The target is a LAGLIDADG homing endonuclease from Auanema sp. JU1783, or possibly one domain of it: MAAESGKVNQLLKKYGVFIECPYDKVRCVLTGHELKPTVSALEEYIKSPKFQSAYDVHQILMENPDVFEELNKNLLGCKYTRRVLSRDRQTLLNHLNGKLFLRKKAKG

The starting design is a 92-residue minibinder with three helices: NEETAENLSLILDIFEKKILEIAQAYDDDDEDDEDEDEDEEREEIRPLRKILRQIKRYLDAARRSPGNYSEEDIRELEQLYRRLRRFIDRFQ

Predicted structure:
Amino acid sequence: MAAESGKVNQLLKKYGVFIECPYDKVRCVLTGHELKPTVSALEEYIKSPKFQSAYDVHQILMENPDVFEELNKNLLGCKYTRRVLSRDRQTLLNHLNGKLFLRKKAKG
Amino acid sequence: NEETAENLSLILDIFEKKILEIAQAYDDDDEDDEDEDEDEEREEIRPLRKILRQIKRYLDAARRSPGNYSEEDIRELEQLYRRLRRFIDRFQ
Repeated sequence: MAAESGKVNQLLKKYGVFIECPYDKVRCVLTGHELKPTVSALEEYIKSPKFQSAYDVHQILMENPDVFEELNKNLLGCKYTRRVLSRDRQTLLNHLNGKLFLRKKAKG
Repeated sequence: NEETAENLSLILDIFEKKILEIAQAYDDDDEDDEDEDEDEEREEIRPLRKILRQIKRYLDAARRSPGNYSEEDIRELEQLYRRLRRFIDRFQ
């Protein structure tokens, strides 16, 4: 009981993308998925491709806090280049390493 | 209602794809050019403003027939409209 509660809190804190919701559940703010906060359920969900894909993008956004803004759940806008981009890890990484983005960011 | 709700979800997908197609067209341009001037920036934005007007017309029509559309889908399309408009206006 206490050991599992401590592990649950550790997992929730490590990723930082879960909020409490009704019926003793947590919700992932990145995907909207709700689950009971048990070690088994959290570990299974966190390993899923859907979570991993969303979390990879989340980390890129946190590492570049002044670059992107959200247009909707599938689209991002780059503040430097005026480009609209798919919410996709490889698309964002290619953009951040691109000549246009680097040139625009250097100017301002 | 179910047929109408499905159509609105498809319409949102269509607008998202159109927006991304505009972005991809500019990514294939010559990257060795000098810095862009104001006229090139306006040319890139013009197709997005056209899409904004299409979204606005669709939202206005959907609101005149509120029983025919999912409220959640209307809110999602309105959110896209408002955020895309604000994003474009920032570069004016």

The site centres on the target's strands and loops from E69 to S86, where hydrophobic L71, L75, V84 and L85 lie among polar N72 and N74 and basic K73, K79, R82 and R83. A target helix adds more positive charge through K99, R103, K104 and K107.

All structures and outcomes here are computed rather than measured, with each effect drawn from a comparison of predicted interfaces. Each variant makes one mutation in the baseline, the best binder so far, and only improvements are carried forward.

Following R90->K in helix 3, how does the binder compare with the baseline?

Result: It is predicted to bind comparably. Arginine forms a salt bridge with target E69, whereas lysine rests against target R82. The bridge appears dispensable, or else the new contact makes up for it.

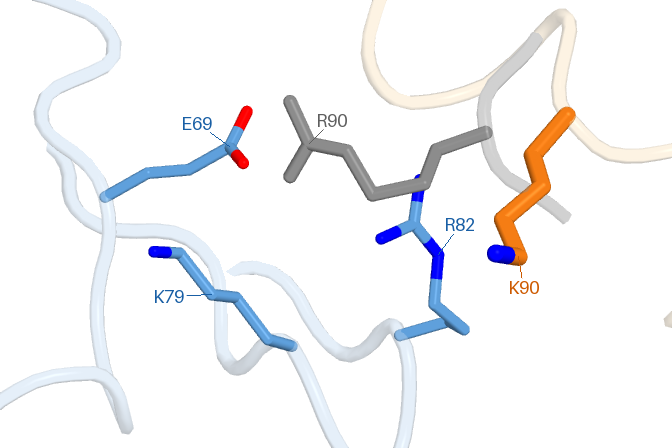
R90->K with target E69, K79 and R82, showing the old side chain in gray, the new one in orange and target residues in blue. These views use one predicted model apiece and draw its polar contacts as dashes; the description keeps to bonds found in a majority of the models.

What is your verdict on L20->N in helix 1: a help, a hindrance or neither?

Result: A predicted hindrance. Leucine lies against target L75, L85 and S86, which the polar asparagine hardly reaches. Binder E16 also loses its packing with target L75, and binder E76 its salt bridge with target K73. This patch probably needs a hydrophobic partner.

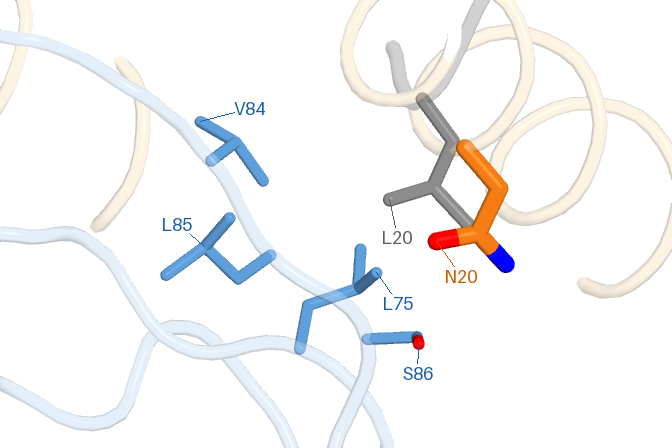
L20->N with target L75, V84, L85 and S86.

Should I19->F in helix 1 go into the affinity-maturation round?

Result: No; it is predicted to undermine binding severely. Isoleucine nestles against target L75 and V84, but with phenylalanine the binder cannot be placed reliably. The ring may be too bulky for the space.

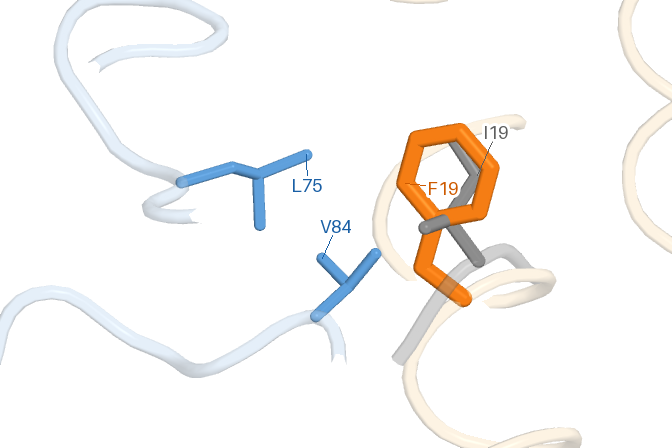
I19->F, laid onto the earlier design's pose, with target L75 and V84.

With E41->Q in helix 2, how does binding compare with the baseline's?

Result: Computed binding is much the same. Removing the charge trades a salt bridge with target K104 for a hydrogen bond and packing with target R82, while binder E76 loses its bridge to target K73. Gains and losses may roughly cancel.

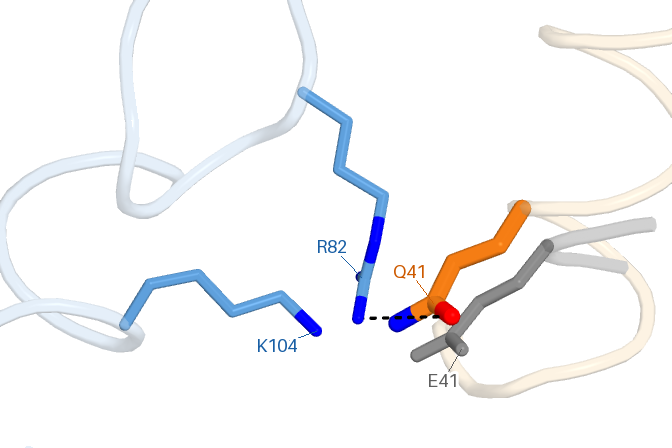
E41->Q with target R82 and K104.

Is L80->M in helix 3 a help, a hindrance or neither?

Result: A hindrance to modelled binding. Both side chains touch target N72. Binder E16 and R90 gain packing with target N72 and K79 respectively, but binder F87 loses target C78. The longer methionine may unsettle the surrounding fit.

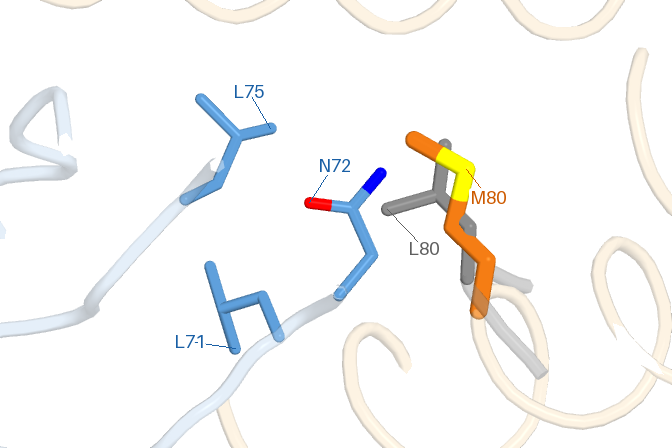
L80->M with target L71, N72 and L75.

Does D33->Y, in the binder's acidic loop, belong in the affinity-maturation round?

Result: Optional; predicted binding seems unaffected, so D33 stays. Aspartate only grazes target R103, while tyrosine lies against target L100 and R103 and makes a backbone hydrogen bond to the latter. These extra contacts bring no evident benefit.

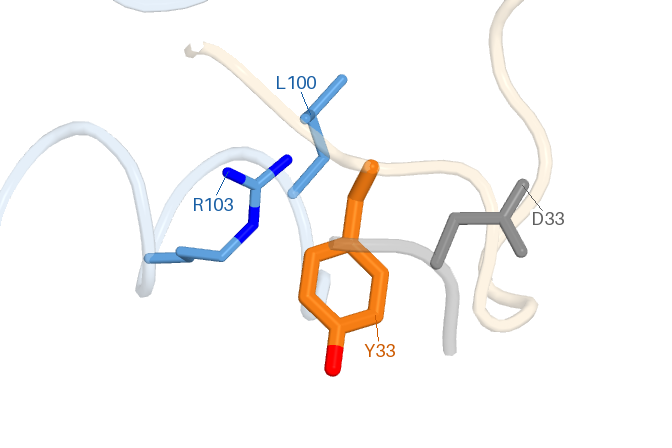
D33->Y with target L100 and R103, the old binder laid onto the new pose.

Following E44->R in helix 2, how does the binder fare against the baseline?

Result: It is predicted to bind better and becomes the baseline. Glutamate forms a salt bridge with target R83. Arginine packs against that residue despite their like charges, and hydrogen-bonds to the backbone of target R82. Binder E36 now bridges to target R83, though binder E41 loses its bridge to target K104. The backbone bond and the replacement bridge plausibly outweigh the repulsion.

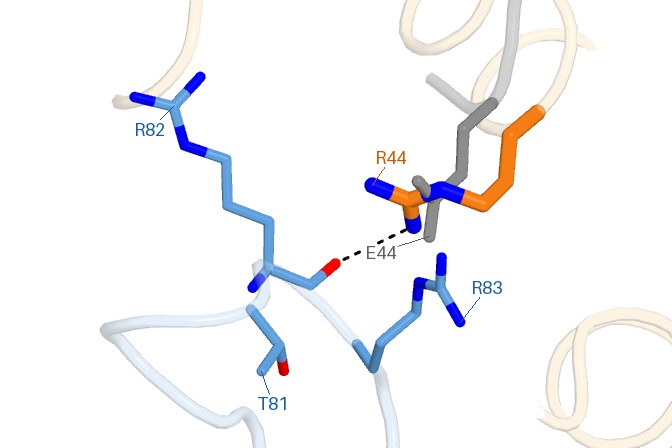
E44->R with target T81, R82 and R83.

What is your verdict on Y26->L in helix 1: help, hindrance or neither?

Result: An expected hindrance. Leucine keeps the backbone hydrogen bond to target R83 and packs against it, but binder R44 loses its own packing there. The aromatic ring may support a better arrangement of the two arginines.

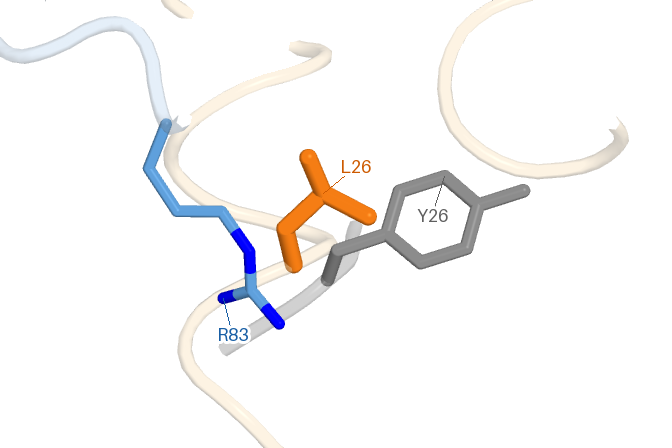
Y26->L with target R83.

Should D35->E, in the acidic loop, go into affinity maturation?

Result: Optional; modelled binding hardly changes, and D35 stays. Aspartate forms salt bridges with target R103 and K107, and the longer glutamate keeps only the second. Binder E36 also loses its bridge to target R83, suggesting that these particular loop pairings matter little.

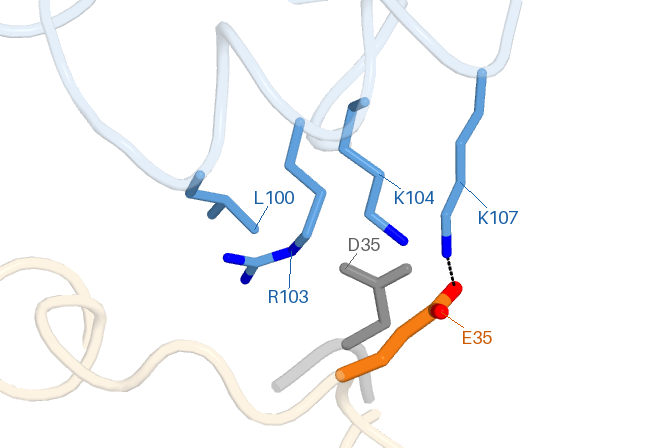
D35->E with target L100, R103, K104 and K107.

After E16->K in helix 1, how does the binder compare with the baseline?

Result: It is predicted to bind far worse. Glutamate hydrogen-bonds to target N72 and N74 and rests against the latter, while the lysine variant has no dependable bound arrangement. Lysine cannot accept those bonds, and its positive charge probably suits this basic site poorly.

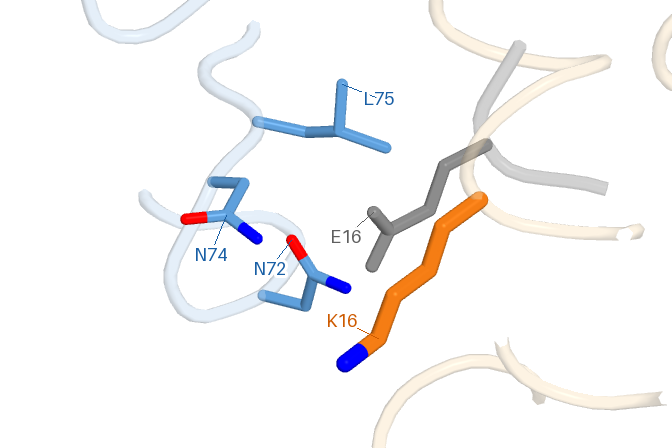
E16->K with target N72, N74 and L75.

Would you call L80->A in helix 3 a help, a hindrance or neither?

Result: Neither, really, in the prediction. Alanine gives up leucine's packing with target N72, only brushing it and target L71, and binder E41 loses packing with target R82. In exchange, binder D13 forms a salt bridge with target K73, and binder E16 bonds to the backbone of target K73 and N74. Given the methionine result, this position seems to tolerate trimming better than lengthening.

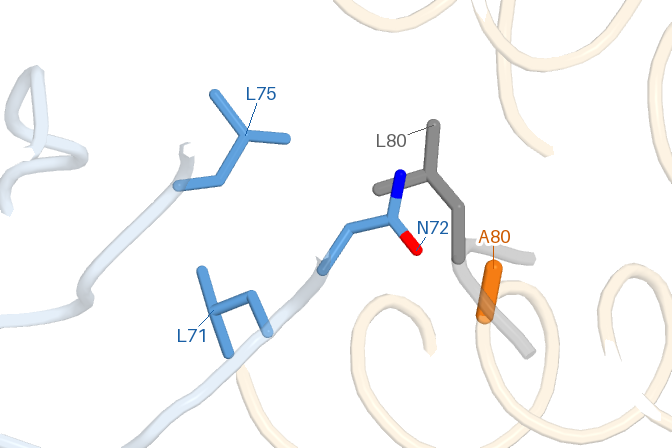
L80->A with target L71, N72 and L75.

Should F87->Y in helix 3 enter the affinity-maturation round?

Result: No; it is expected to weaken binding. Phenylalanine contacts target E69, L71, G77, C78, R82, R83 and V84. Tyrosine adds hydrogen bonds to the backbone of target C78 and R83 but stops packing against both arginines. Binder D27 gains a salt bridge with target R83, while binder R44 loses its backbone bond and packing. Accommodating the hydroxyl apparently costs more than it returns.

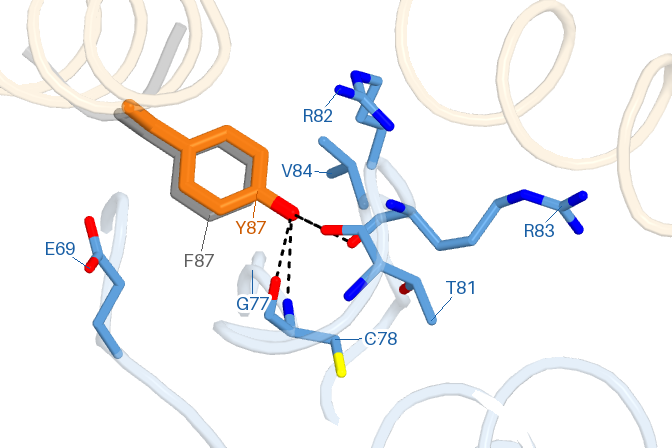
F87->Y with target E69, G77, C78, T81, R82, R83 and V84.

Following I19->L in helix 1, how does binding compare with the baseline's?

Result: Computed binding is far worse. Leucine keeps target L75 but loses target V84. Binder A23, Y26 and L48 gain packing, while binder E16, L80 and F87 lose theirs with target N74, N72 and C78 respectively. Since phenylalanine also fares badly, isoleucine's beta-branched shape seems to matter beyond its hydrophobicity.

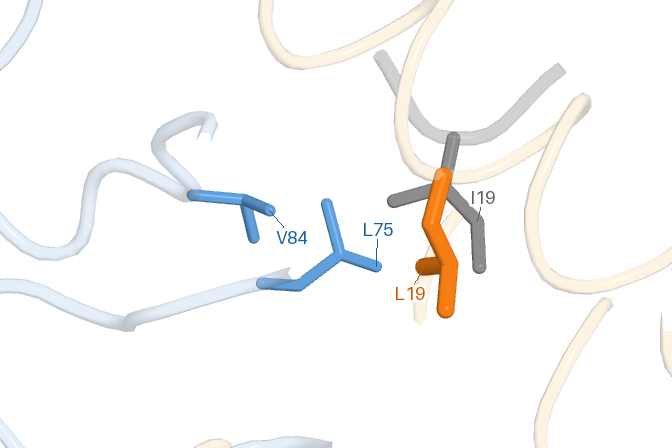
I19->L with target L75 and V84.

What is your verdict on D27->N in helix 1: a help, a hindrance or neither?

Result: A predicted help, and it joins R44 in the baseline. Aspartate has no stable target contact, whereas asparagine hydrogen-bonds to target R83. The neutral amide, able both to donate and to accept, may fit better here. Binder I19 loses its packing with target V84, so that contact alone is unlikely to explain the preference for isoleucine.

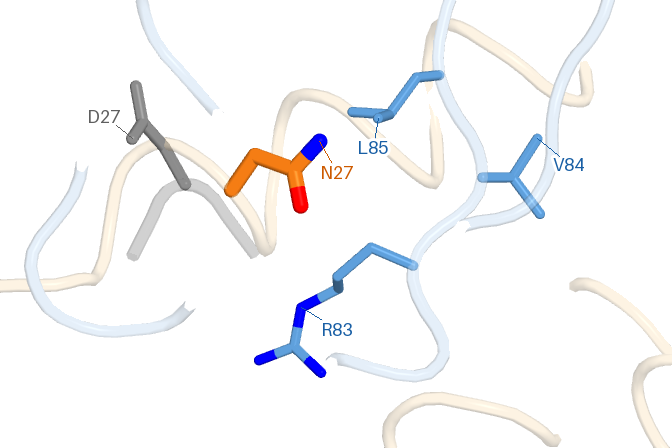
D27->N with target R83, V84 and L85.

Does A23->G in helix 1 belong in the affinity-maturation round?

Result: No; it is predicted to undermine binding. Alanine's methyl group touches target V84, and glycine replaces this with a hydrogen bond between backbones. Binder I19 and L20 gain contact with target V84, but binder F87 loses target C78 and V84, and binder D35 trades a bridge to target K104 for packing with target R103. The methyl may set the spacing and steady the helix.

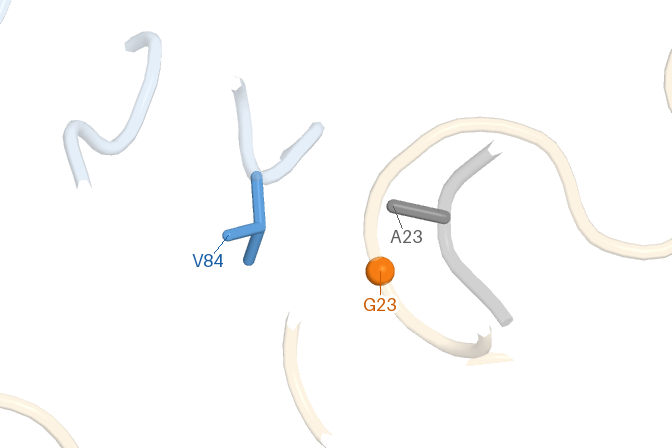
A23->G with target V84.

With Q54->E in helix 2, how does the binder compare with the baseline?

Result: It is expected to bind comparably. Neither residue makes lasting contact with the target, so the added negative charge probably lies too far away to matter.

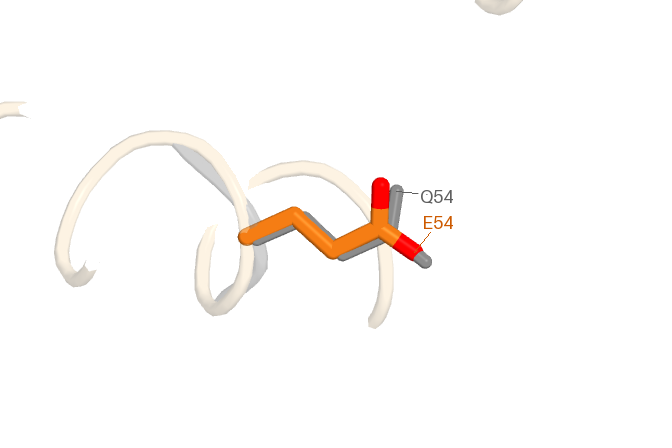
Q54->E, with no target residue close enough to be drawn.

Is F91->S in helix 3 a help, a hindrance or neither?

Result: Neither, as modelled. Phenylalanine lies against target K79 and R82, and the small serine keeps only the latter. Binder F87 gains a backbone hydrogen bond to target R82, while binder E41 loses its packing and salt bridge there. A ring this near the chain's end appears dispensable.

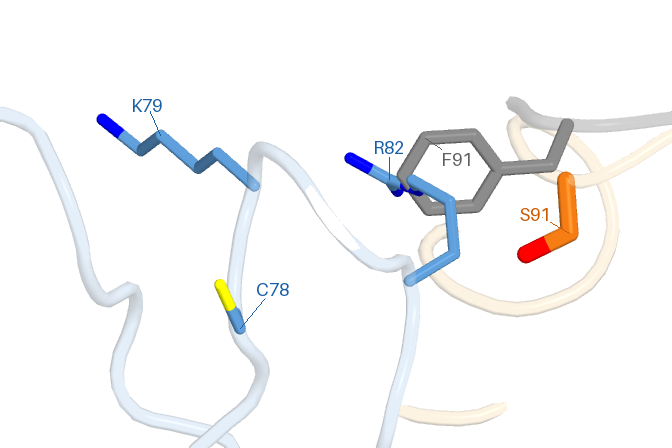
F91->S with target C78, K79 and R82.

The best design carries E44->R and D27->N, has a confidently modelled interface and is predicted to bind far better than the start: NEETAENLSLILDIFEKKILEIAQAYNDDDEDDEDEDEDEERERIRPLRKILRQIKRYLDAARRSPGNYSEEDIRELEQLYRRLRRFIDRFQ

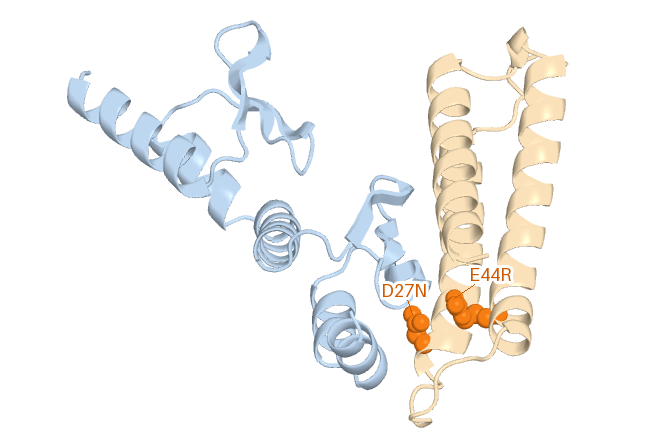
The final complex, with the target in pale blue, the binder in pale orange and the side chains from E44->R and D27->N as orange spheres.

Against this target, the predictions favor closely fitted hydrophobic side chains over the strands: binder I19 and L20 on target L75, the small A23 on target V84, and F87 across the patch around target L71, C78 and V84. Around these, they favor a hydrogen-bond acceptor, E16, facing target N72 and N74, the aromatic Y26 and neutral N27 near target R83, and R44 reaching the backbone of target R82. Binder positions 33, 35, 41, 54, 90 and 91 tolerate the substitutions tried, and position 80 accepts alanine.

The changes predicted to cost most are reshaping I19 and reversing the charge of E16. The predictions also argue against a polar residue at binder position 20, glycine at 23, leucine at 26, methionine at 80 and tyrosine at 87, even where these bring new contacts.